# Substitutions at the antitoxin-free face of RelE

The target was the toxin RelE from *Deinococcus*, a member of a bacterial toxin family that cleaves messenger RNA on the ribosome. The site posed a mixed chemical problem. Its first strand, M1 to T6, offered backbone groups for pairing and alternated small nonpolar side chains with the acidic E5. Around that strand lay helices carrying nonpolar patches (V30, A31, L99) beside charged and polar residues (D20, R23, E24, Q26, E69). A binder therefore had to satisfy backbone, cover greasy surface and place charges sensibly, all at once.

The starting design, a small three-helix, three-stranded protein, laid its strand 1 along the target's first strand. Both the structures and the verdicts on binding below were computed from predicted models; nothing was measured.

Target sequence: MVIVETSVFTRRIQQFLVDDEHRELQSLLVARPHLGKVIQGGGGLRKTRYSYNNLGKSKALRLIYYYAETRQQLLMLYVYPKSETADLTKSQVAALRKLIEATYP

Starting design: EVRLSPENRARLEEMALEEMARARGPVSRVVEVFLVGDKALHVSAEEEGGRIRVSIEVEPLSAEEIARIDPKVLRFYEERRREYEELLR

Backbone model:
């Protein structure tokens, strides 16, 4: 199964996860691509929580992705600390939806 | 155990470069993940400073992780089992 990471996603995920944790996340989503809940109005956008440890403290990330089931691909769109933002705005969801539609017409 | 001949390593690297070339939009990393037995093989292409780096890493899967694999994902890999086994020789 192919995972495509946007440049924004790759830069942000590297701020939070070391390579081993990043690969664990990738394996988790490949094994369970429906893990994230569908975001209303997102055209198939999903959100999920990923827990990791930082300096002995448990931390959580919100991951925003799309599962292109017919192509068996995952598009990793965005990631942020759960403490930073509760949910995406309608404008952010619309922008990510356009990127999905451009990637999988 | 996953064993890669030099020939099959080169084939996996080429596949990753092709997926990077097919990617649309601002993409800096593509990863193909193969679930084989109790292991996940990660074949990645990442763009750095106008160059593309390819890497191959193997990660173990626990019995719990294997038990939780989506049945549709298992079917996907089973339908392609011969192709993947040939690539991983």
């Amino acid at each position: 199964m192919v995972i495509v990471e946007t440049s924004v996603f790759t830069r942000r995920i590297q701020q939070f996860l070391v390579d081993d944790e990043h690969r664990e996340l990738q394996s988790l989503l490949v094994a369970r691509p429906h893990l994230g809940k569908v975001i209303q109005g997102g055209g198939g956008l999903r959100k999920t929580r990923y827990s990791y440890n930082n300096l002995g403290k448990s931390k959580a990330l919100r991951l925003i992705y799309y599962y292109a089931e017919t192509r068996q691909q995952l598009l990793m769109l965005y990631v942020y600390p759960k403490s930073e933002t509760a949910d995406l705005t309608k404008s952010q969801v619309a922008a990510l939806r356009k990127l999905i539609e451009a990637t999988y017409p | 155990e996953v064993r890669l001949s030099p020939e099959n390593r080169a084939r996996l690297e080429e596949m990753a470069l092709e997926e990077m070339a097919r990617a649309r939009g601002p993409v800096s990393r593509v990863v193909e993940v193969f679930l084989v037995g109790d292991k996940a093989l990660h074949v990645s292409a990442e763009e750095e400073g106008g160059r593309i780096r390819v890497s191959i890493e193997v990660e173990p899967l626990s019995a719990e992780e294997i038990a939780r694999i989506d049945p549709k994902v298992l079917r996907f890999y089973e339908e392609r089992r011969r192709e993947y086994e040939e690539l991983l020789r």

## Strand 1 and the loops at its flanks

The first design combined E32W and H42E. In the starting design, E32 on strand 1 lay against the target's V2, while H42 on strand 2 packed on R23 and Q26 and hydrogen-bonded to Q26 and S27. The pair was predicted to bind far worse, so the starting design remained the current lead. The model gave no reliable placement for either new side chain, and the contacts could not explain the loss or divide it between the two.

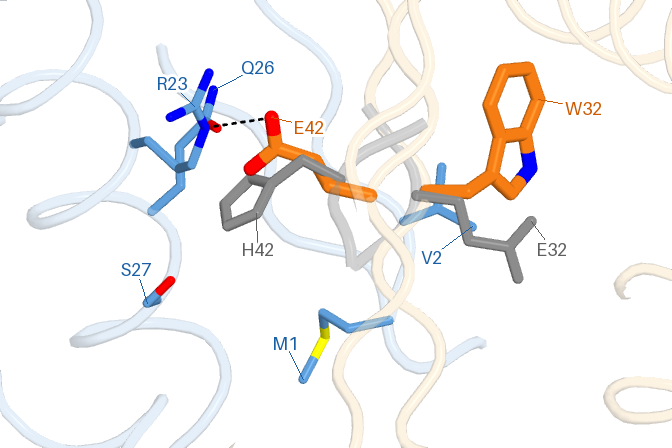
Close-up of E32W and H42E, with old side chains gray, new ones orange and target residues M1, V2, R23, Q26 and S27 blue. Each close-up shows one of several predicted models, with close polar atoms joined by dashes; some don't hold up in repeat predictions, and the text doesn't count them.

The next design carried R24M and D70Y, both in loops. R24 made only light contact with the target's A102, T103 and P105, and D70 paired through its backbone with A31. Predicted affinity fell sharply, and the lead stood. Again no trustworthy pose was available, so the cause stayed open.

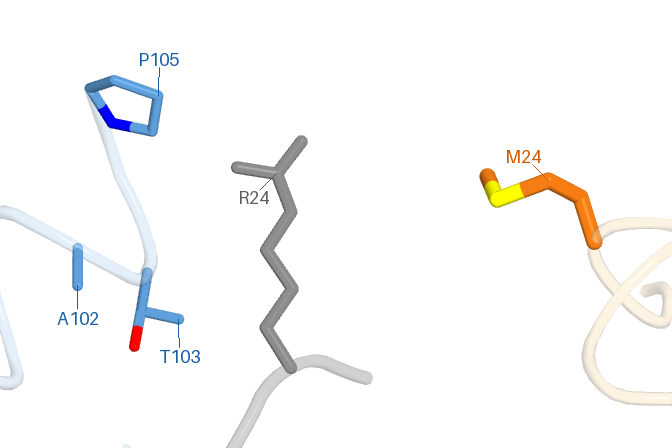
Close-up of R24M, laid onto the earlier design's pose, near target residues A102, T103 and P105.

R29L was then tried alone. R29, on strand 1, paired with E5 through backbone and also formed a salt bridge with that residue's side chain; it packed on T10 and H22 and hydrogen-bonded to H22. The substitution was predicted to be severely harmful and was not kept. Although the new pose was unreliable, a likely reason was that leucine, being uncharged, could not replace the salt bridge to E5.

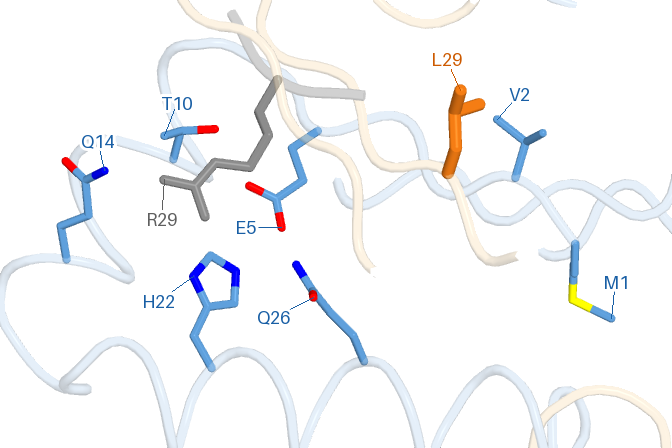
Close-up of R29L, laid onto the earlier design's pose, near target residues M1, V2, E5, T10, Q14, H22 and Q26.

P26L tested the loop leading into strand 1, where P26 formed backbone hydrogen bonds with the target's S7. This design, too, was expected to bind far worse, and the lead was unchanged. L26 only grazed T6, S7, L99 and T103, and its hydrogen bonds to S7 were gone. The neighboring V27 gained packing on E5 and T6, but R29 lost its salt bridge with E5. The loss of polar contacts at S7 and E5 probably outweighed the added nonpolar contact.

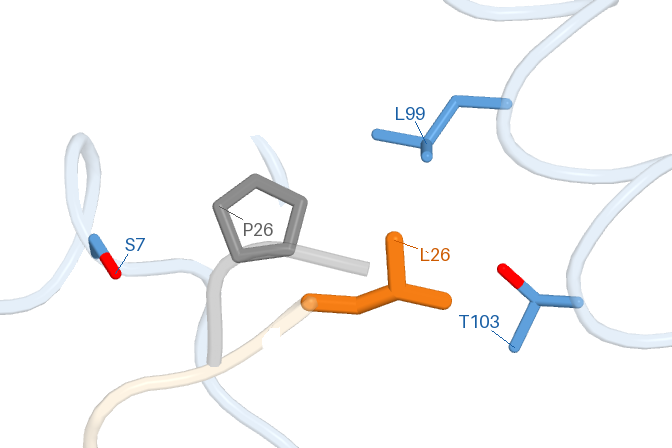
Close-up of P26L near target residues S7, L99 and T103.

A further design paired R29M with D70R. As before, R29 held E5 by backbone and by charge, and D70 paired with the backbone of A31. The combination was predicted to bind worse, a plain rather than a drastic drop, and was set aside. M29 kept the backbone pairing and some packing on E5 and H22, but not the salt bridge; R70 kept its backbone bond and added packing on R32. The missing charge at position 29 may have contributed, though the pair left the shares unresolved.

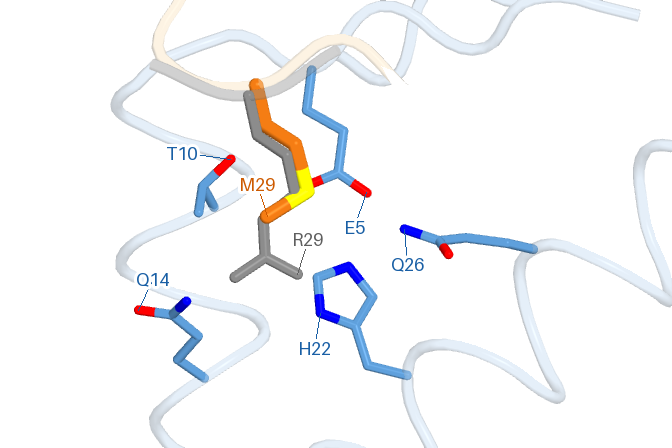
Close-up of R29M near target residues E5, T10, Q14, H22 and Q26.

## Strand 2, helix 3 and the V2 contact

E46V and E79R came together next. E46, on strand 2, hydrogen-bonded to the target's Q14, whereas E79, on helix 3, had no lasting contact with the target. Predicted affinity rose, and this design became the current lead. Neither V46 nor R79 touched the target steadily, so the interface contacts did not account for the gain, and it could not be assigned to either substitution.

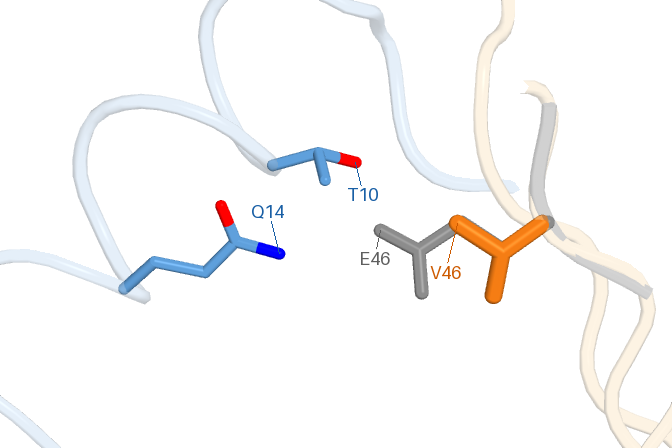
Close-up of E46V near target residues T10 and Q14.

E32P returned to the position on strand 1 that faced V2. Glutamate had packed there, placing an acidic group beside a nonpolar side chain. The substitution was predicted to be helpful, and P32 was carried forward in the new lead. Proline still packed on V2; nearby, R24 gained a backbone hydrogen bond to T103 and P26 packed on L99, while P26 gave up one of its hydrogen bonds to S7. A nonpolar side chain probably suited V2 better than a charged one.

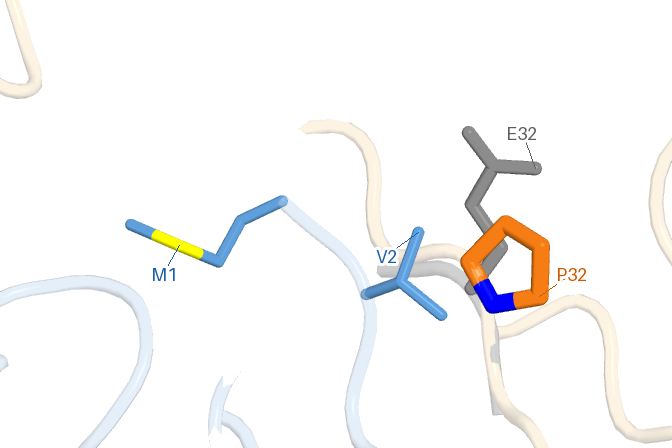
Close-up of E32P near target residues M1 and V2.

## The charged patch around R23

In the lead, E59 on strand 3 formed a salt bridge with the target's R23. E59Q removed the charge but kept nearly the same size. It was predicted to be harmless, neither gaining nor losing appreciably, and the lead was retained. Q59 hydrogen-bonded to R23 and packed on R23 and E24, so polar contact seemingly made up for the lost charge.

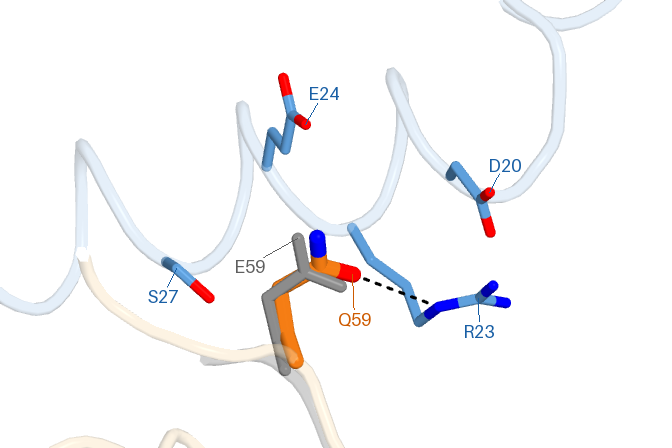
Close-up of E59Q near target residues D20, R23, E24 and S27.

The same position was reversed in charge by E59K, this time together with P32I. P32 packed on V2, and E59 again held R23 by its salt bridge. The design was predicted to bind about as well as the lead, which was not replaced. I32 made only slight contact with M1 and V2, while K59 packed on E24 and S27. The positive lysine may have found a partner in the acidic E24, but opposing effects from the two substitutions could not be excluded.

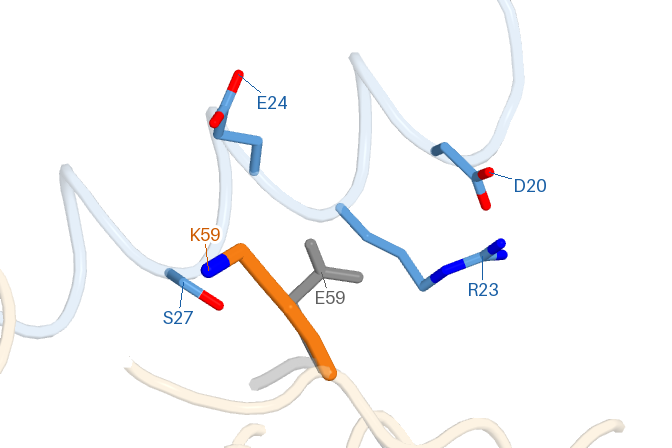
Close-up of E59K near target residues D20, R23, E24 and S27.

S28P and H42Y were introduced together. S28 paired with E5 through backbone, packed on S7 and hydrogen-bonded to T10; H42 packed on R23, Q26 and S27 and hydrogen-bonded to the latter two. The design was expected to bind far worse, leaving the lead in place. No dependable pose emerged. Proline, which lacks a backbone N–H, might have disturbed the strand pairing at position 28, but the effect of tyrosine was not separated from it.

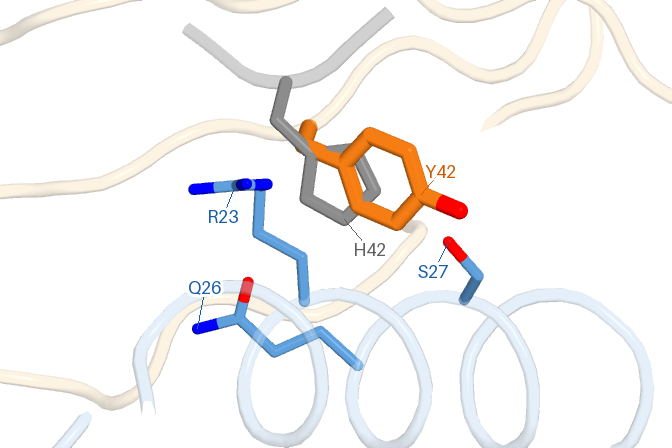
Close-up of H42Y, laid onto the earlier design's pose, near target residues R23, Q26 and S27.

## Helix 1 and the outer strand

E19, on helix 1, packed on V2 and hydrogen-bonded to the target's Q73. E19L exchanged this acid for a nonpolar residue of similar size. No real change in affinity was predicted, and E19 stayed in the lead. L19 still packed on V2 but lost the bond to Q73. Its nonpolar contact may have offset the lost polar one.

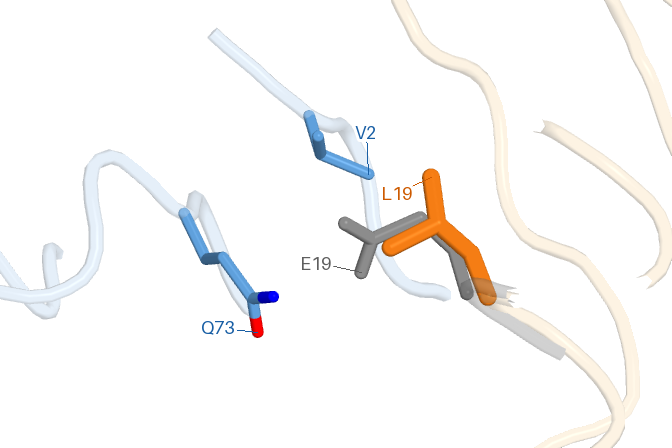
Close-up of E19L near target residues V2 and Q73.

E57R concerned strand 3, where E57 packed on the target's R23. An acid there was replaced by a base, facing a residue that was itself basic. The design was predicted to bind better and became the current lead, now with R57. The new arginine packed on R23 despite the like charge. Elsewhere R29 regained packing on H22 and V31 on Q26, whereas I69 lost A31 and F76 lost Q72. These mixed changes did not clearly explain the improvement, and simple charge pairing would not have predicted it.

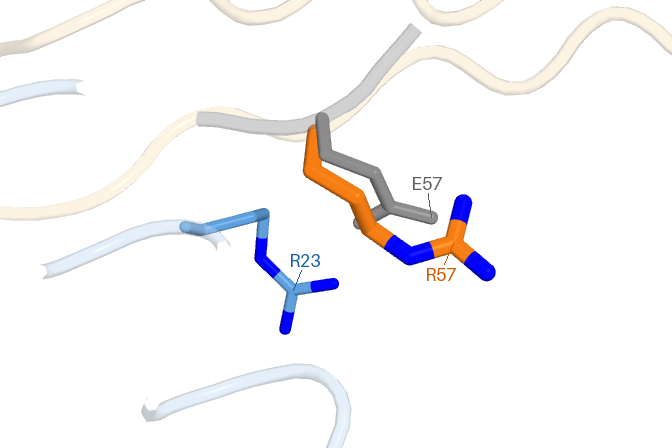
Close-up of E57R near target residue R23.

## Along the paired strand

R29Q again addressed the residue that bridged E5 and packed on H22. Glutamine was polar but uncharged. Predicted affinity fell far below that of the lead, which stood. Q29 kept the backbone pairing and hydrogen-bonded to E5, yet the salt bridge and the packing on H22 were absent; E59 also lost its salt bridge with R23. A neutral hydrogen bond was probably a poor substitute for the charged contact with E5.

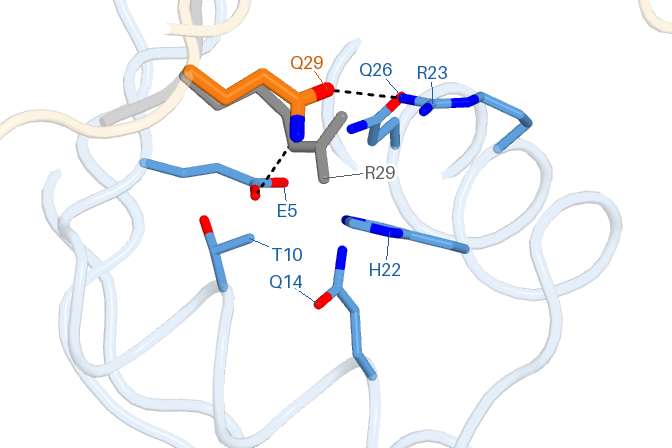
Close-up of R29Q near target residues E5, T10, Q14, H22, R23 and Q26.

R29K preserved the positive charge and was combined with R9V, on helix 1, where R9 had no steady contact with the target. This design was also predicted to be much worse, and neither substitution was adopted. K29 retained backbone pairing and packing on E5, but no salt bridge was modelled and H22 was no longer covered. V9 remained clear of the target. The lost salt bridge was again a plausible cause, although R9V could have contributed indirectly.

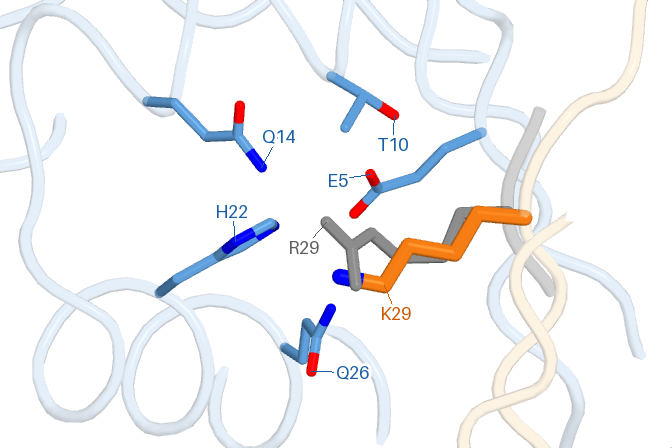
Close-up of R29K near target residues E5, T10, Q14, H22 and Q26.

R29L reappeared alongside H42Y. The lead's R29 bridged E5 and packed on H22, and its H42 packed on R23, Q26 and S27 with hydrogen bonds to Q26 and S27. The pair was expected to hurt binding badly, and the lead was kept. The pose could not be relied on, but loss of the charge facing E5 was consistent with the outcome; the part played by Y42 remained unknown.

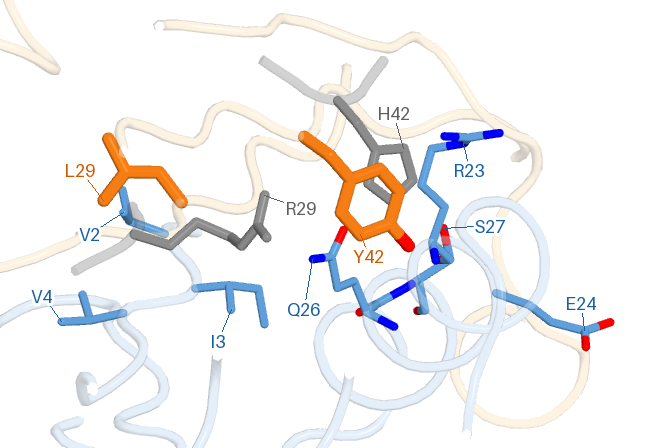
Close-up of R29L and H42Y, laid onto the earlier design's pose, near target residues V2, I3, V4, R23, E24, Q26 and S27.

R24I and V31L changed a loop residue and a strand residue. R24 packed on T103 and P105; V31 paired with the backbone of I3 and packed on I3 and Q26. Their combination was predicted to bind far worse, and the lead did not change. With no secure pose, the contacts offered no explanation, even though valine and leucine are both nonpolar.

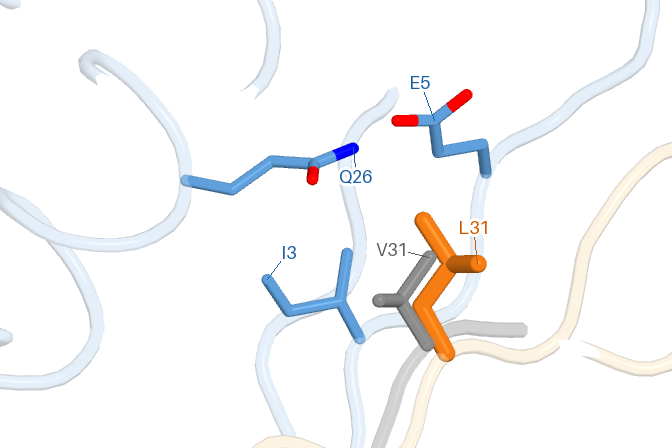
Close-up of V31L near target residues I3, E5 and Q26.

P32K and H42N were tried next. P32 covered V2, while H42 supplied its packing and hydrogen bonds around Q26 and S27. The design was predicted to be far worse and was rejected. K32 still packed on V2, but N42 had no steady contact with the target; packing of P26 on L99 and of V31 on Q26 also disappeared. The smaller asparagine probably failed to replace histidine's contacts, though a charged lysine beside V2 may have added to the harm.

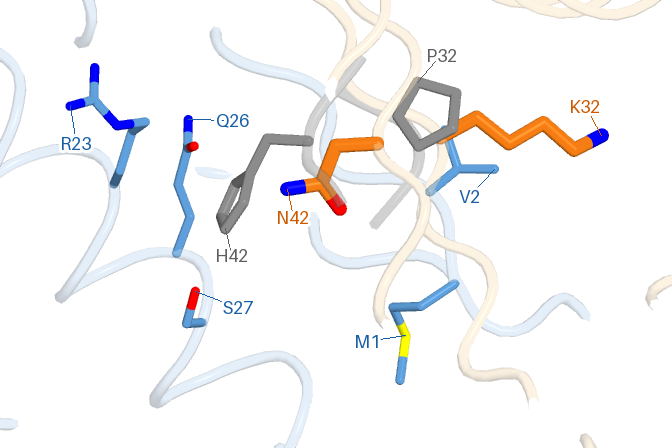
Close-up of P32K and H42N near target residues M1, V2, R23, Q26 and S27.

V31P and V33I altered two residues of strand 1. V31 paired with I3 and packed on I3 and Q26; V33 paired with M1 and packed on V30. Predicted affinity dropped steeply, and the lead survived. No reliable pose was obtained. Proline's missing backbone N–H may have hindered pairing at position 31, but V33I was not tested separately.

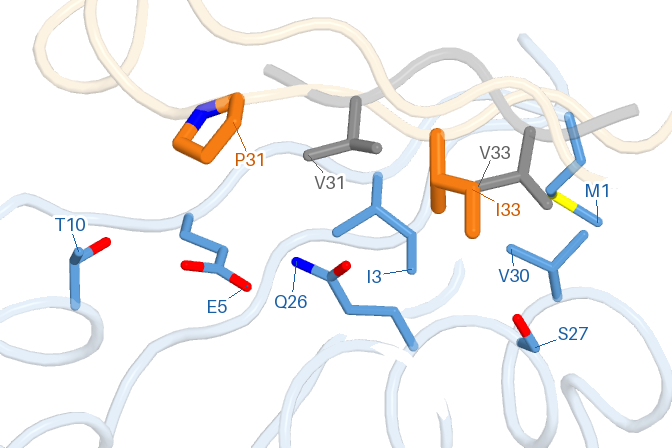
Close-up of V31P and V33I near target residues M1, I3, E5, T10, Q26, S27 and V30.

## The resulting interface

The best design overall was the one reached with E57R, which also carried E46V, E79R and E32P. It was predicted to bind far better than the starting design.

Final design: EVRLSPENRARLEEMALEEMARARGPVSRVVPVFLVGDKALHVSAVEEGGRIRVSIRVEPLSAEEIARIDPKVLRFYERRRREYEELLR

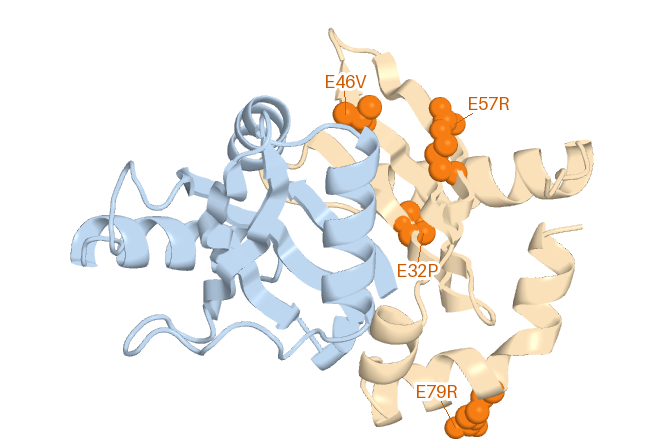
The whole final complex, with the target pale blue, the binder pale orange and the side chains that differ from the start shown as orange spheres.

## What this target wants from a binder

The predictions favored a binder whose strand 1 paired with the target's first strand and whose position 29 was arginine. Leucine and glutamine each failed there alone, and methionine and lysine failed in combinations; in every modelled pose of these variants the salt bridge to E5 was missing. Backbone pairing alone was evidently not enough. Proline at position 26, beside S7, was also favored over leucine.

Facing V2, proline at position 32 was preferred to glutamate, and isoleucine appeared in a design of equal standing. Tryptophan and lysine there occurred only in failing pairs. Position 19 accepted either glutamate or leucine. Near R23, position 59 tolerated glutamine, and perhaps lysine, while arginine at 57 was favored for reasons the contacts left unclear. The gain from E46V with E79R belonged to the pair.

Histidine at position 42 was best retained: glutamate, tyrosine and asparagine all accompanied large predicted losses, though never alone. Similar caution applied to R24, S28, V31, V33 and D70, whose replacements were tested only in combinations. Above all, the predictions advised against giving up the charged contact with E5, and against assuming that a residue of similar polarity or charge would restore it.